Reshaping a nanobody against an IDEAL domain protein

The surface this nanobody covers has two neighbouring parts: a set of strands and loops bearing aromatic and aliphatic side chains, and a helical stretch where nonpolar residues mix with charged ones. It belongs to an IDEAL domain-containing protein from Bacillaceae.

The target sequence, which may be one domain of the protein: MLHSYFAVVHPSTLEARYFKNTKVNKLTLHEGDHLHITDQGFYKNGEGWFILTYINEITHVYMSFADIDSYIEKKLLMNAADIEMKASLWQKQIDQALSERNREWFTFVSRKLASLKLANW

The starting nanobody (VHH): QVQLQESGGGLVQAGGSLRLSCAASGSNIRFSETDWDRQAPGKQRELVATILTIGIIFYADSVKGRFTISRDNAKNTVYLQMNSLKPEDTAVYYCNAGKFLPSGGALQYWGQGTQVTVSS

Modelled complex:
């Protein structure tokens, strides 16, 4: 089920569409928000698929798959397994940057790792 | 230029099986959605199965439990395994695929269709 769990790893906000009360609405996703994307949904002609999605295990909406898919492709949403893998790789890069005394690389990698840790599962 | 080519259609006895293929050529495009539709003579085109990029799958009720959609990313091909075929499954089967753009539009690609005929 980790493949259906994603987190917002973008340092600012993302806008996503959802369907409620017979119309398409917009909501704002924040860095560190967790999405559980289920296999329940419906197709809305002209708008595509809307997928039942739980946000931070509290709120649920039928979220636009077009938005979800585009954010996954842009690496602004990442699944839990990918987050864990990337965090491990960035941690190794920090260790290497310290060993090589590369201050610019250390700063860059440290910010990347901090962003991933905000998406902690 | 991306092109979709269906294959695997044909004549089969009721209760039999066929596997349809939808191969994409000319690109390494990662489709957001790939669908199989069908259209029988004199009837409206209907959605049969859908597979999304993250592996979420939907089936029409009429084929659930008998048909299986799958994807082989290495071959850039989507399959429709059709088991326990019935005469009612006789139709032209079409694959179509789309990619949602960050800018809000979509790219759409259609196949030419492959005939499936199920005899009683």

Residues are numbered sequentially along each chain, not by an antibody scheme. All structures here are computational predictions, and every outcome is calculated from the modelled interface rather than measured. Each design changes the baseline, meaning the best sequence so far.

Problem: The binder's Ser32, in CDR1, hydrogen bonds to Asp69 of the target. What happens when S32R puts a long, positive side chain there?

Solution: Predicted binding is about the same, so the baseline stays. Arg32 lies against the target's Phe65, Ala66 and Asp69, but the serine's hydrogen bond is gone. The binder also loses the bond from Glu33 to target Trp49 and the contact of Phe100 with target Ala66. Gains and losses probably cancel.

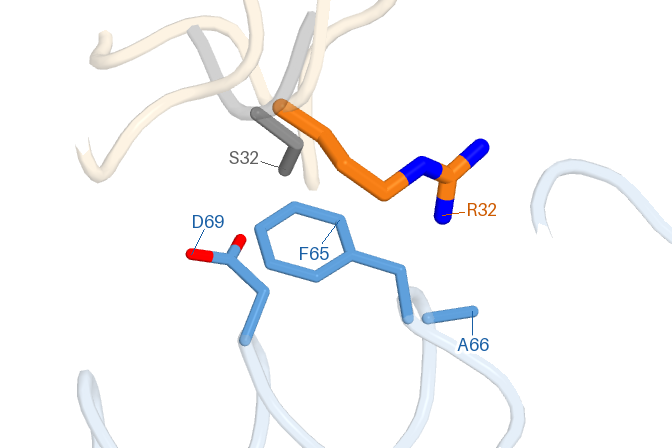
S32R beside target Phe65, Ala66 and Asp69, with the old side chain in gray, the new one in orange and target residues in blue. Throughout, dashed lines are the polar contacts of just the one model drawn; the text counts only contacts that most of the models share.

Problem: Leu52, in the binder's CDR2, rests on the target's Phe65. How does the shorter side chain of L52V fare?

Solution: The mutation is predicted to weaken binding and is dropped. No reliable bound arrangement emerges, so the new contacts are unknown. Valine is a carbon shorter and branches closer to the backbone, and it may fit the ring less well.

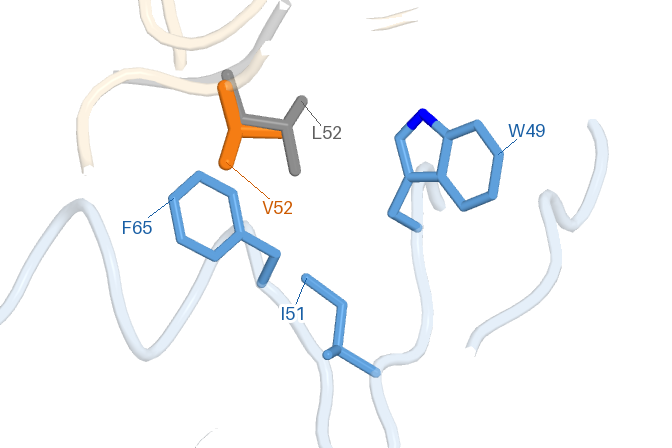
L52V with target Trp49, Ile51 and Phe65.

Problem: The binder's Phe58, in CDR2, spreads across target Asp39, Gln40, Gly41, Trp49 and Ile51. What does a different ring, F58H, do here?

Solution: It is predicted to weaken binding greatly, and phenylalanine stays. The complex cannot be modelled with confidence. Histidine is smaller and more polar, so it plausibly covers this broad patch poorly and costs more to pull out of water.

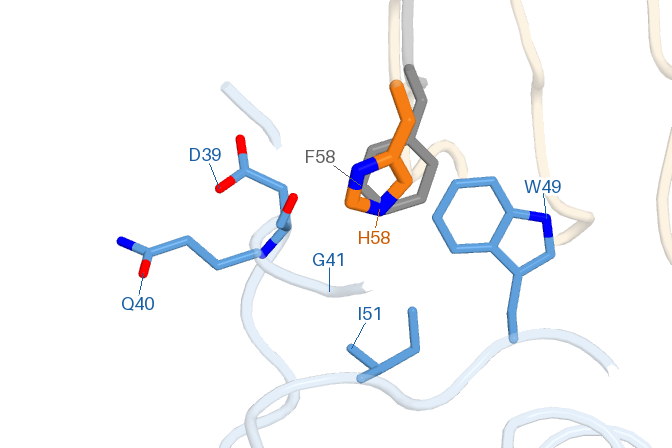
F58H with target Asp39, Gln40, Gly41, Trp49 and Ile51.

Problem: Ile54, also in the binder's CDR2, sits against the target's Ile37 and Phe65. What is the effect of I54T?

Solution: A large weakening of binding is predicted, so the baseline is unchanged. The nanobody's placement becomes uncertain. Threonine keeps the branched shape but is shorter and carries a hydroxyl, which probably suits these greasy neighbours badly.

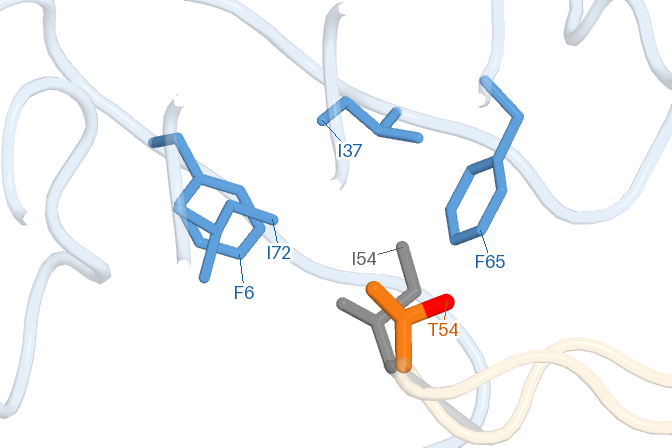
I54T among target Phe6, Ile37, Phe65 and Ile72.

Problem: F58Y adds a hydroxyl to the binder ring that covers target Asp39, Gln40, Gly41, Trp49 and Ile51. How does the interface respond?

Solution: Tyrosine is predicted to weaken binding on this baseline and is not kept. There is no trustworthy model of its contacts. A hydroxyl needs room and a hydrogen-bonding partner, so its cost may depend on exactly how the ring is seated.

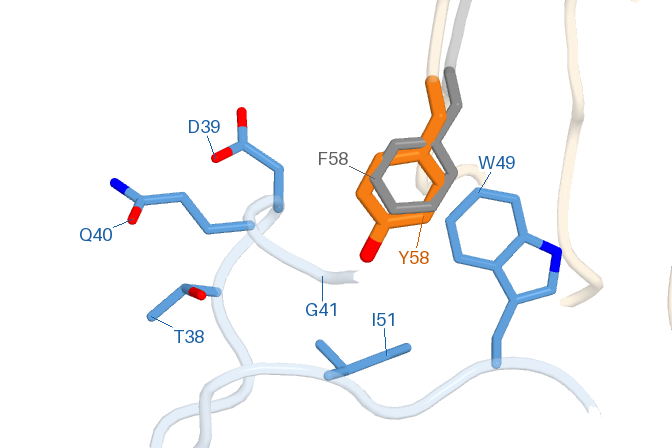
F58Y with target Thr38, Asp39, Gln40, Gly41, Trp49 and Ile51.

Problem: The binder's Ile56, in CDR2, touches Asp39 in a target loop. What comes of making it aromatic with I56Y?

Solution: Binding is predicted to weaken sharply, and isoleucine remains. The modelling does not settle on a dependable complex. One possibility is that the long, rigid ring cannot fit beside the loop without displacing the rest of CDR2.

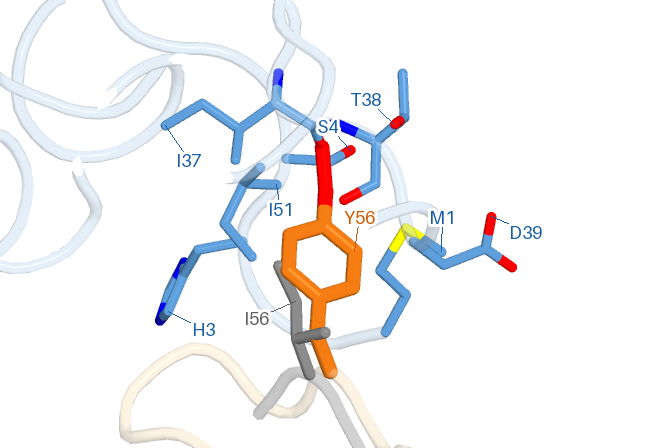
I56Y with target Met1, His3, Ser4, Ile37, Thr38, Asp39 and Ile51.

Problem: Gly98, in the binder's CDR3, makes no consistent contact with the target. What happens when G98K gives it a side chain?

Solution: This mutation is predicted to strengthen binding greatly, and the design becomes the baseline. Lys98 hydrogen bonds to the target's Tyr43, while binder Ile56 gains contact with target Ile51. Lysine's length and flexibility likely let it reach a partner that glycine left unused.

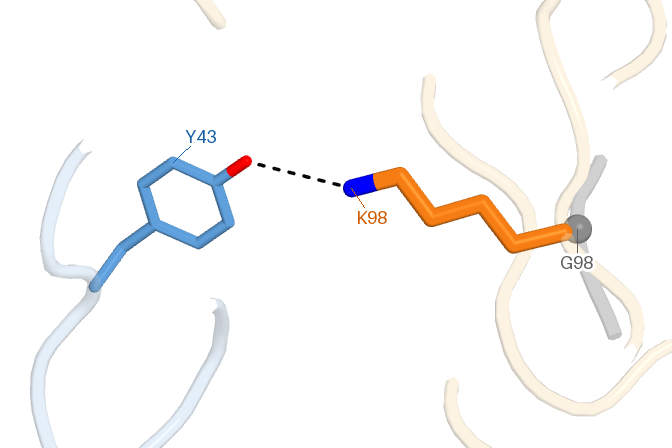
G98K with target Tyr43.

Problem: The binder's Glu33, in CDR1, hydrogen bonds to target Trp49. E33Q keeps its shape and removes its charge. Does that matter?

Solution: The prediction shows little change in binding, and the baseline keeps glutamate. Gln33 only grazes Trp49, and the bond from binder Lys98 to target Tyr43 disappears. The contacts do not explain why these losses cost so little, though the result suggests that Lys98 offers more than its hydrogen bond.

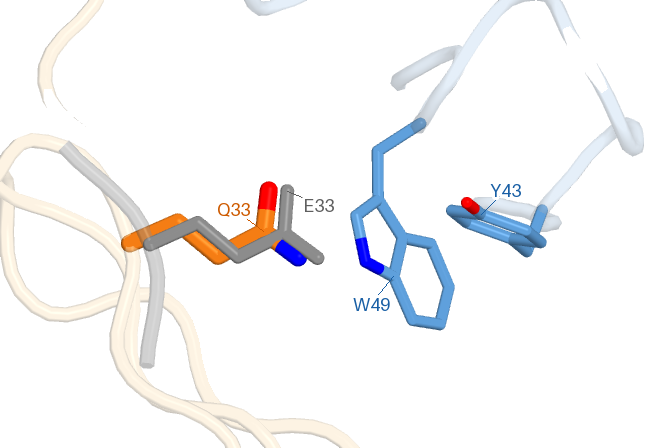
E33Q with target Tyr43 and Trp49.

Problem: Thr53, in the binder's CDR2, hydrogen bonds to the target's Asp69. What follows when T53S removes its methyl group?

Solution: Serine is predicted to strengthen binding and joins G98K in the baseline. Ser53 keeps the bond to Asp69, while binder Ile56 loses its contact with target Ile51. No new contact accounts for the gain; perhaps the smaller residue lets the hydroxyl sit more comfortably.

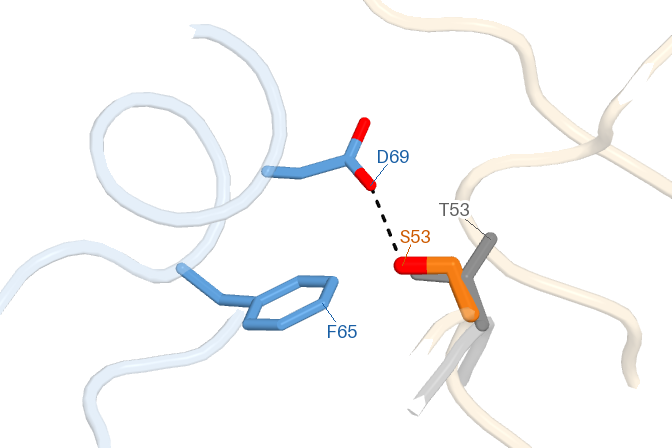
T53S with target Phe65 and Asp69.

Problem: The binder's Phe58 lies across target Asp39, Gln40, Gly41, Trp49 and Ile51. How does the larger ring of F58W compare?

Solution: It is predicted to weaken binding severely and is discarded. Of those partners, Trp58 keeps only Trp49. Binder Ile56 regains target Ile51, but binder Ile54 and Phe100 lose touch with target Phe6 and Asp69, respectively. The double ring seems too bulky to settle where phenylalanine does.

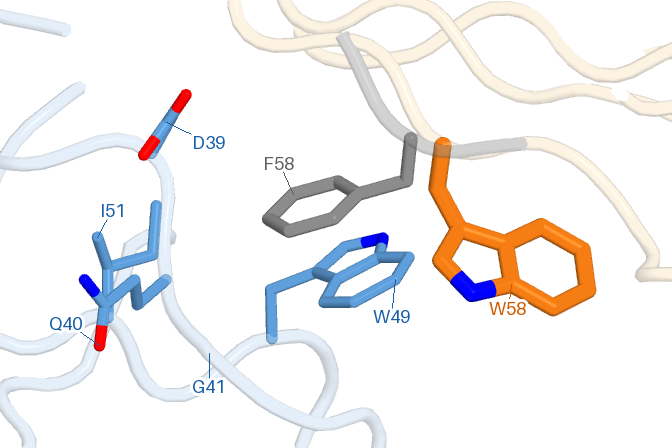
F58W with target Asp39, Gln40, Gly41, Trp49 and Ile51.

Problem: Pro102, in the binder's CDR3, leans on the target's Lys74. What does P102L do?

Solution: Binding is predicted to strengthen, so leucine is carried forward. Leu102 contacts target Tyr71 as well as Lys74. Binder Arg30 and Ser32 gain packing against target Glu73 and Asp69, respectively, while binder Phe100 loses target Phe65 and Asp69. Leucine's longer nonpolar reach probably helps, and removing proline may also let the loop adjust.

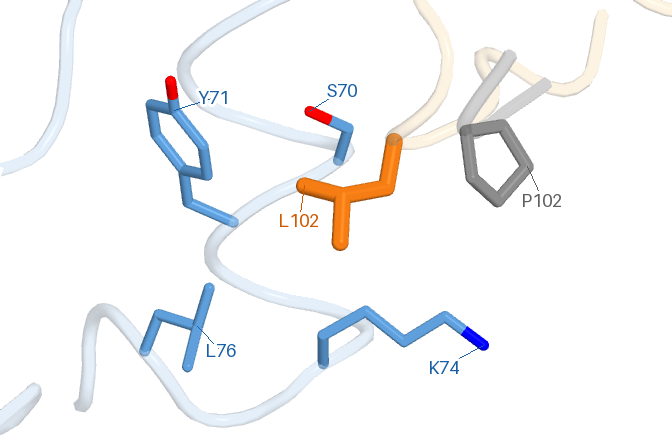
P102L with target Ser70, Tyr71, Lys74 and Leu76.

Problem: The binder's Lys98 hydrogen bonds to target Tyr43. What if K98Y offers that tyrosine another aromatic ring?

Solution: The swap is predicted to weaken binding, and lysine stays. Tyr98 finds no lasting contact, and binder Leu102 comes away from target Lys74. A stiff ring probably cannot follow the path that flexible lysine takes to Tyr43.

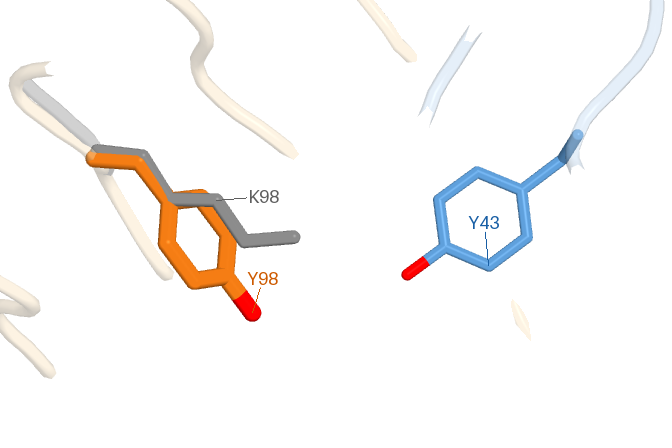
K98Y with target Tyr43.

Problem: The binder's Leu102 sits against target Tyr71 and Lys74. How does the broader side chain of L102F perform?

Solution: Predicted binding holds roughly level, so leucine remains in the baseline. Phe102 keeps both partners and also reaches target Leu76, but binder Arg30 loses contact with target Glu73. The site appears to accept a larger nonpolar group without a net benefit.

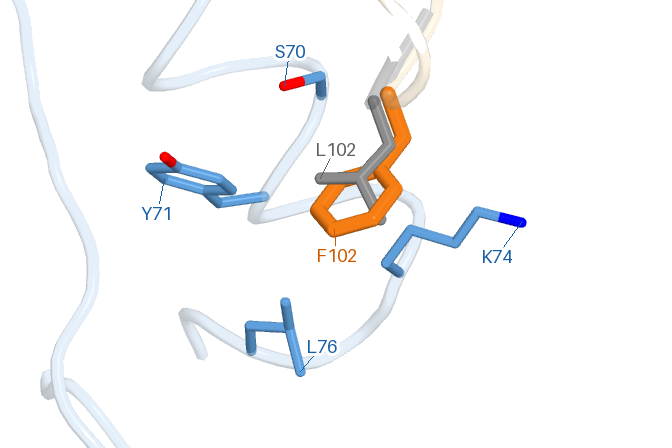
L102F with target Ser70, Tyr71, Lys74 and Leu76.

Problem: L102H puts a polar ring where the binder's leucine meets target Tyr71 and Lys74. What is the result?

Solution: Histidine is predicted to weaken binding and is set aside. It touches the same residues, and binder Leu52 even gains contact with target Trp49. The difference is probably chemical: a tyrosine ring and the carbon chain of a lysine make better company for leucine or phenylalanine than for histidine's polar nitrogens.

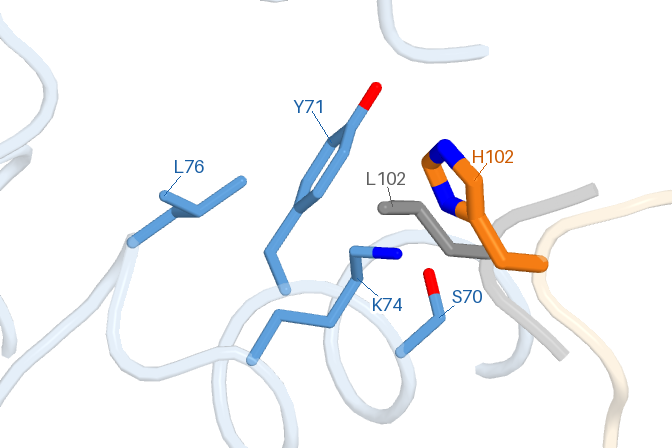
L102H with target Ser70, Tyr71, Lys74 and Leu76.

Problem: Back in CDR2, the binder's Leu52 contacts target Phe65. What happens with the much larger L52W?

Solution: The mutation is predicted to weaken binding greatly, leaving the baseline as it is. No convincing bound structure results. Tryptophan may crowd the interface, and since valine also fares worse, the position seems to need something close to leucine's size and shape.

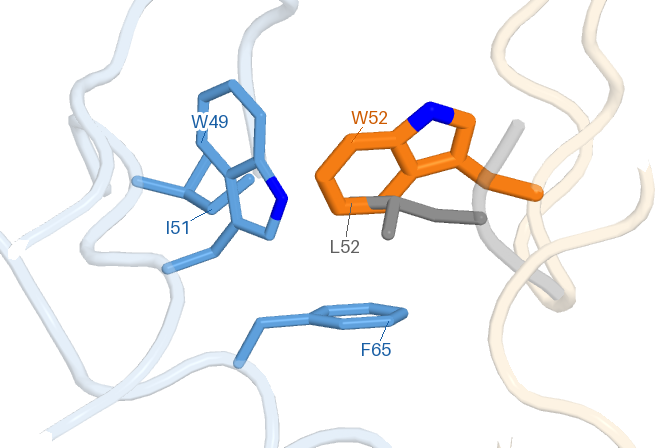
L52W with target Trp49, Ile51 and Phe65.

Problem: The binder's Phe58 still covers target Asp39, Gln40, Gly41, Trp49 and Ile51. How does F58Y behave now that the baseline carries G98K, T53S and P102L?

Solution: This time binding is predicted to be essentially unchanged, and phenylalanine is retained. Tyr58 hydrogen bonds to the backbone of target Asp39 and lies against Asp39, Gly41 and Trp49, while binder Ile56 picks up target Ile51. The new bond may offset the ring's lost contacts with Gln40 and Ile51. The same mutation is unfavorable in the starting sequence, so its effect appears to depend on the rest of the binder.

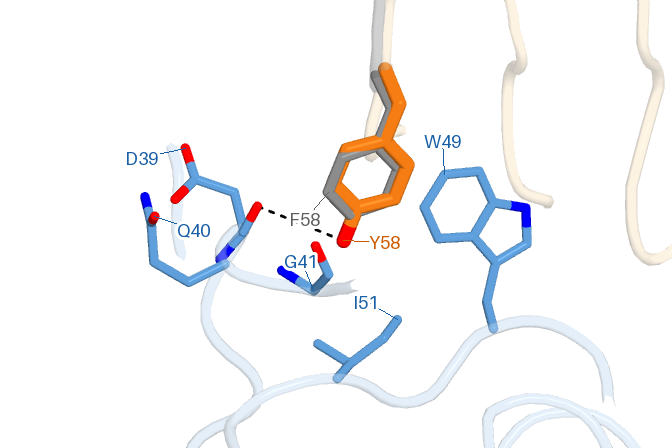
F58Y with target Asp39, Gln40, Gly41, Trp49 and Ile51.

The best design overall combines G98K, T53S and P102L. Together they are predicted to strengthen binding greatly relative to the start, and the interface is modelled with confidence.

Its sequence: QVQLQESGGGLVQAGGSLRLSCAASGSNIRFSETDWDRQAPGKQRELVATILSIGIIFYADSVKGRFTISRDNAKNTVYLQMNSLKPEDTAVYYCNAKKFLLSGGALQYWGQGTQVTVSS

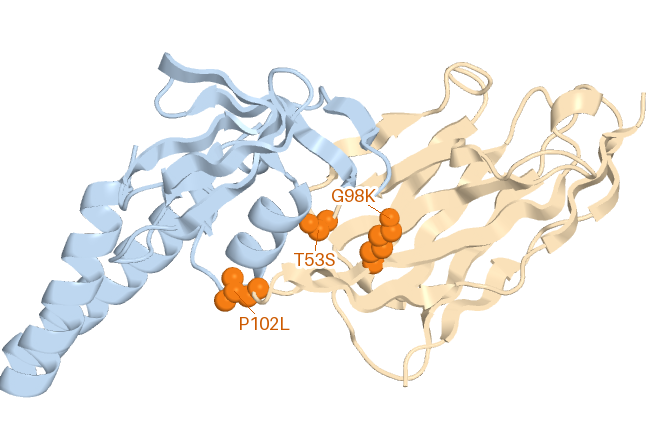
The whole final complex, with the target in pale blue, the binder in pale orange and the side chains changed by T53S, G98K and P102L as orange spheres.

The predictions favor a binder with a closely fitted nonpolar CDR2: Leu52 on target Phe65, Ile54 against target Phe6, Ile37 and Phe65, Ile56 beside target Asp39, and Phe58 across the patch around target Trp49. In CDR3, they favor a long, flexible lysine at 98, within reach of target Tyr43, and a nonpolar residue at 102, leucine or phenylalanine, against target Tyr71 and Lys74.

Polar contacts complete the modelled interface. The target's Asp69 takes hydrogen bonds from binder Ser32 and Ser53 and forms a salt bridge with binder Arg30, with serine preferred to threonine at 53. Binder Lys99 pairs with target Glu73, and binder Glu33 bonds to target Trp49, although positions 32 and 33 each tolerate the substitution tried.

The changes to avoid, by these predictions, are extra bulk at binder positions 52, 56 and 58, a shorter side chain at 52, smaller polar residues at 54 and 58, tyrosine at 98 and histidine at 102. Tyrosine at 58 is neutral at best.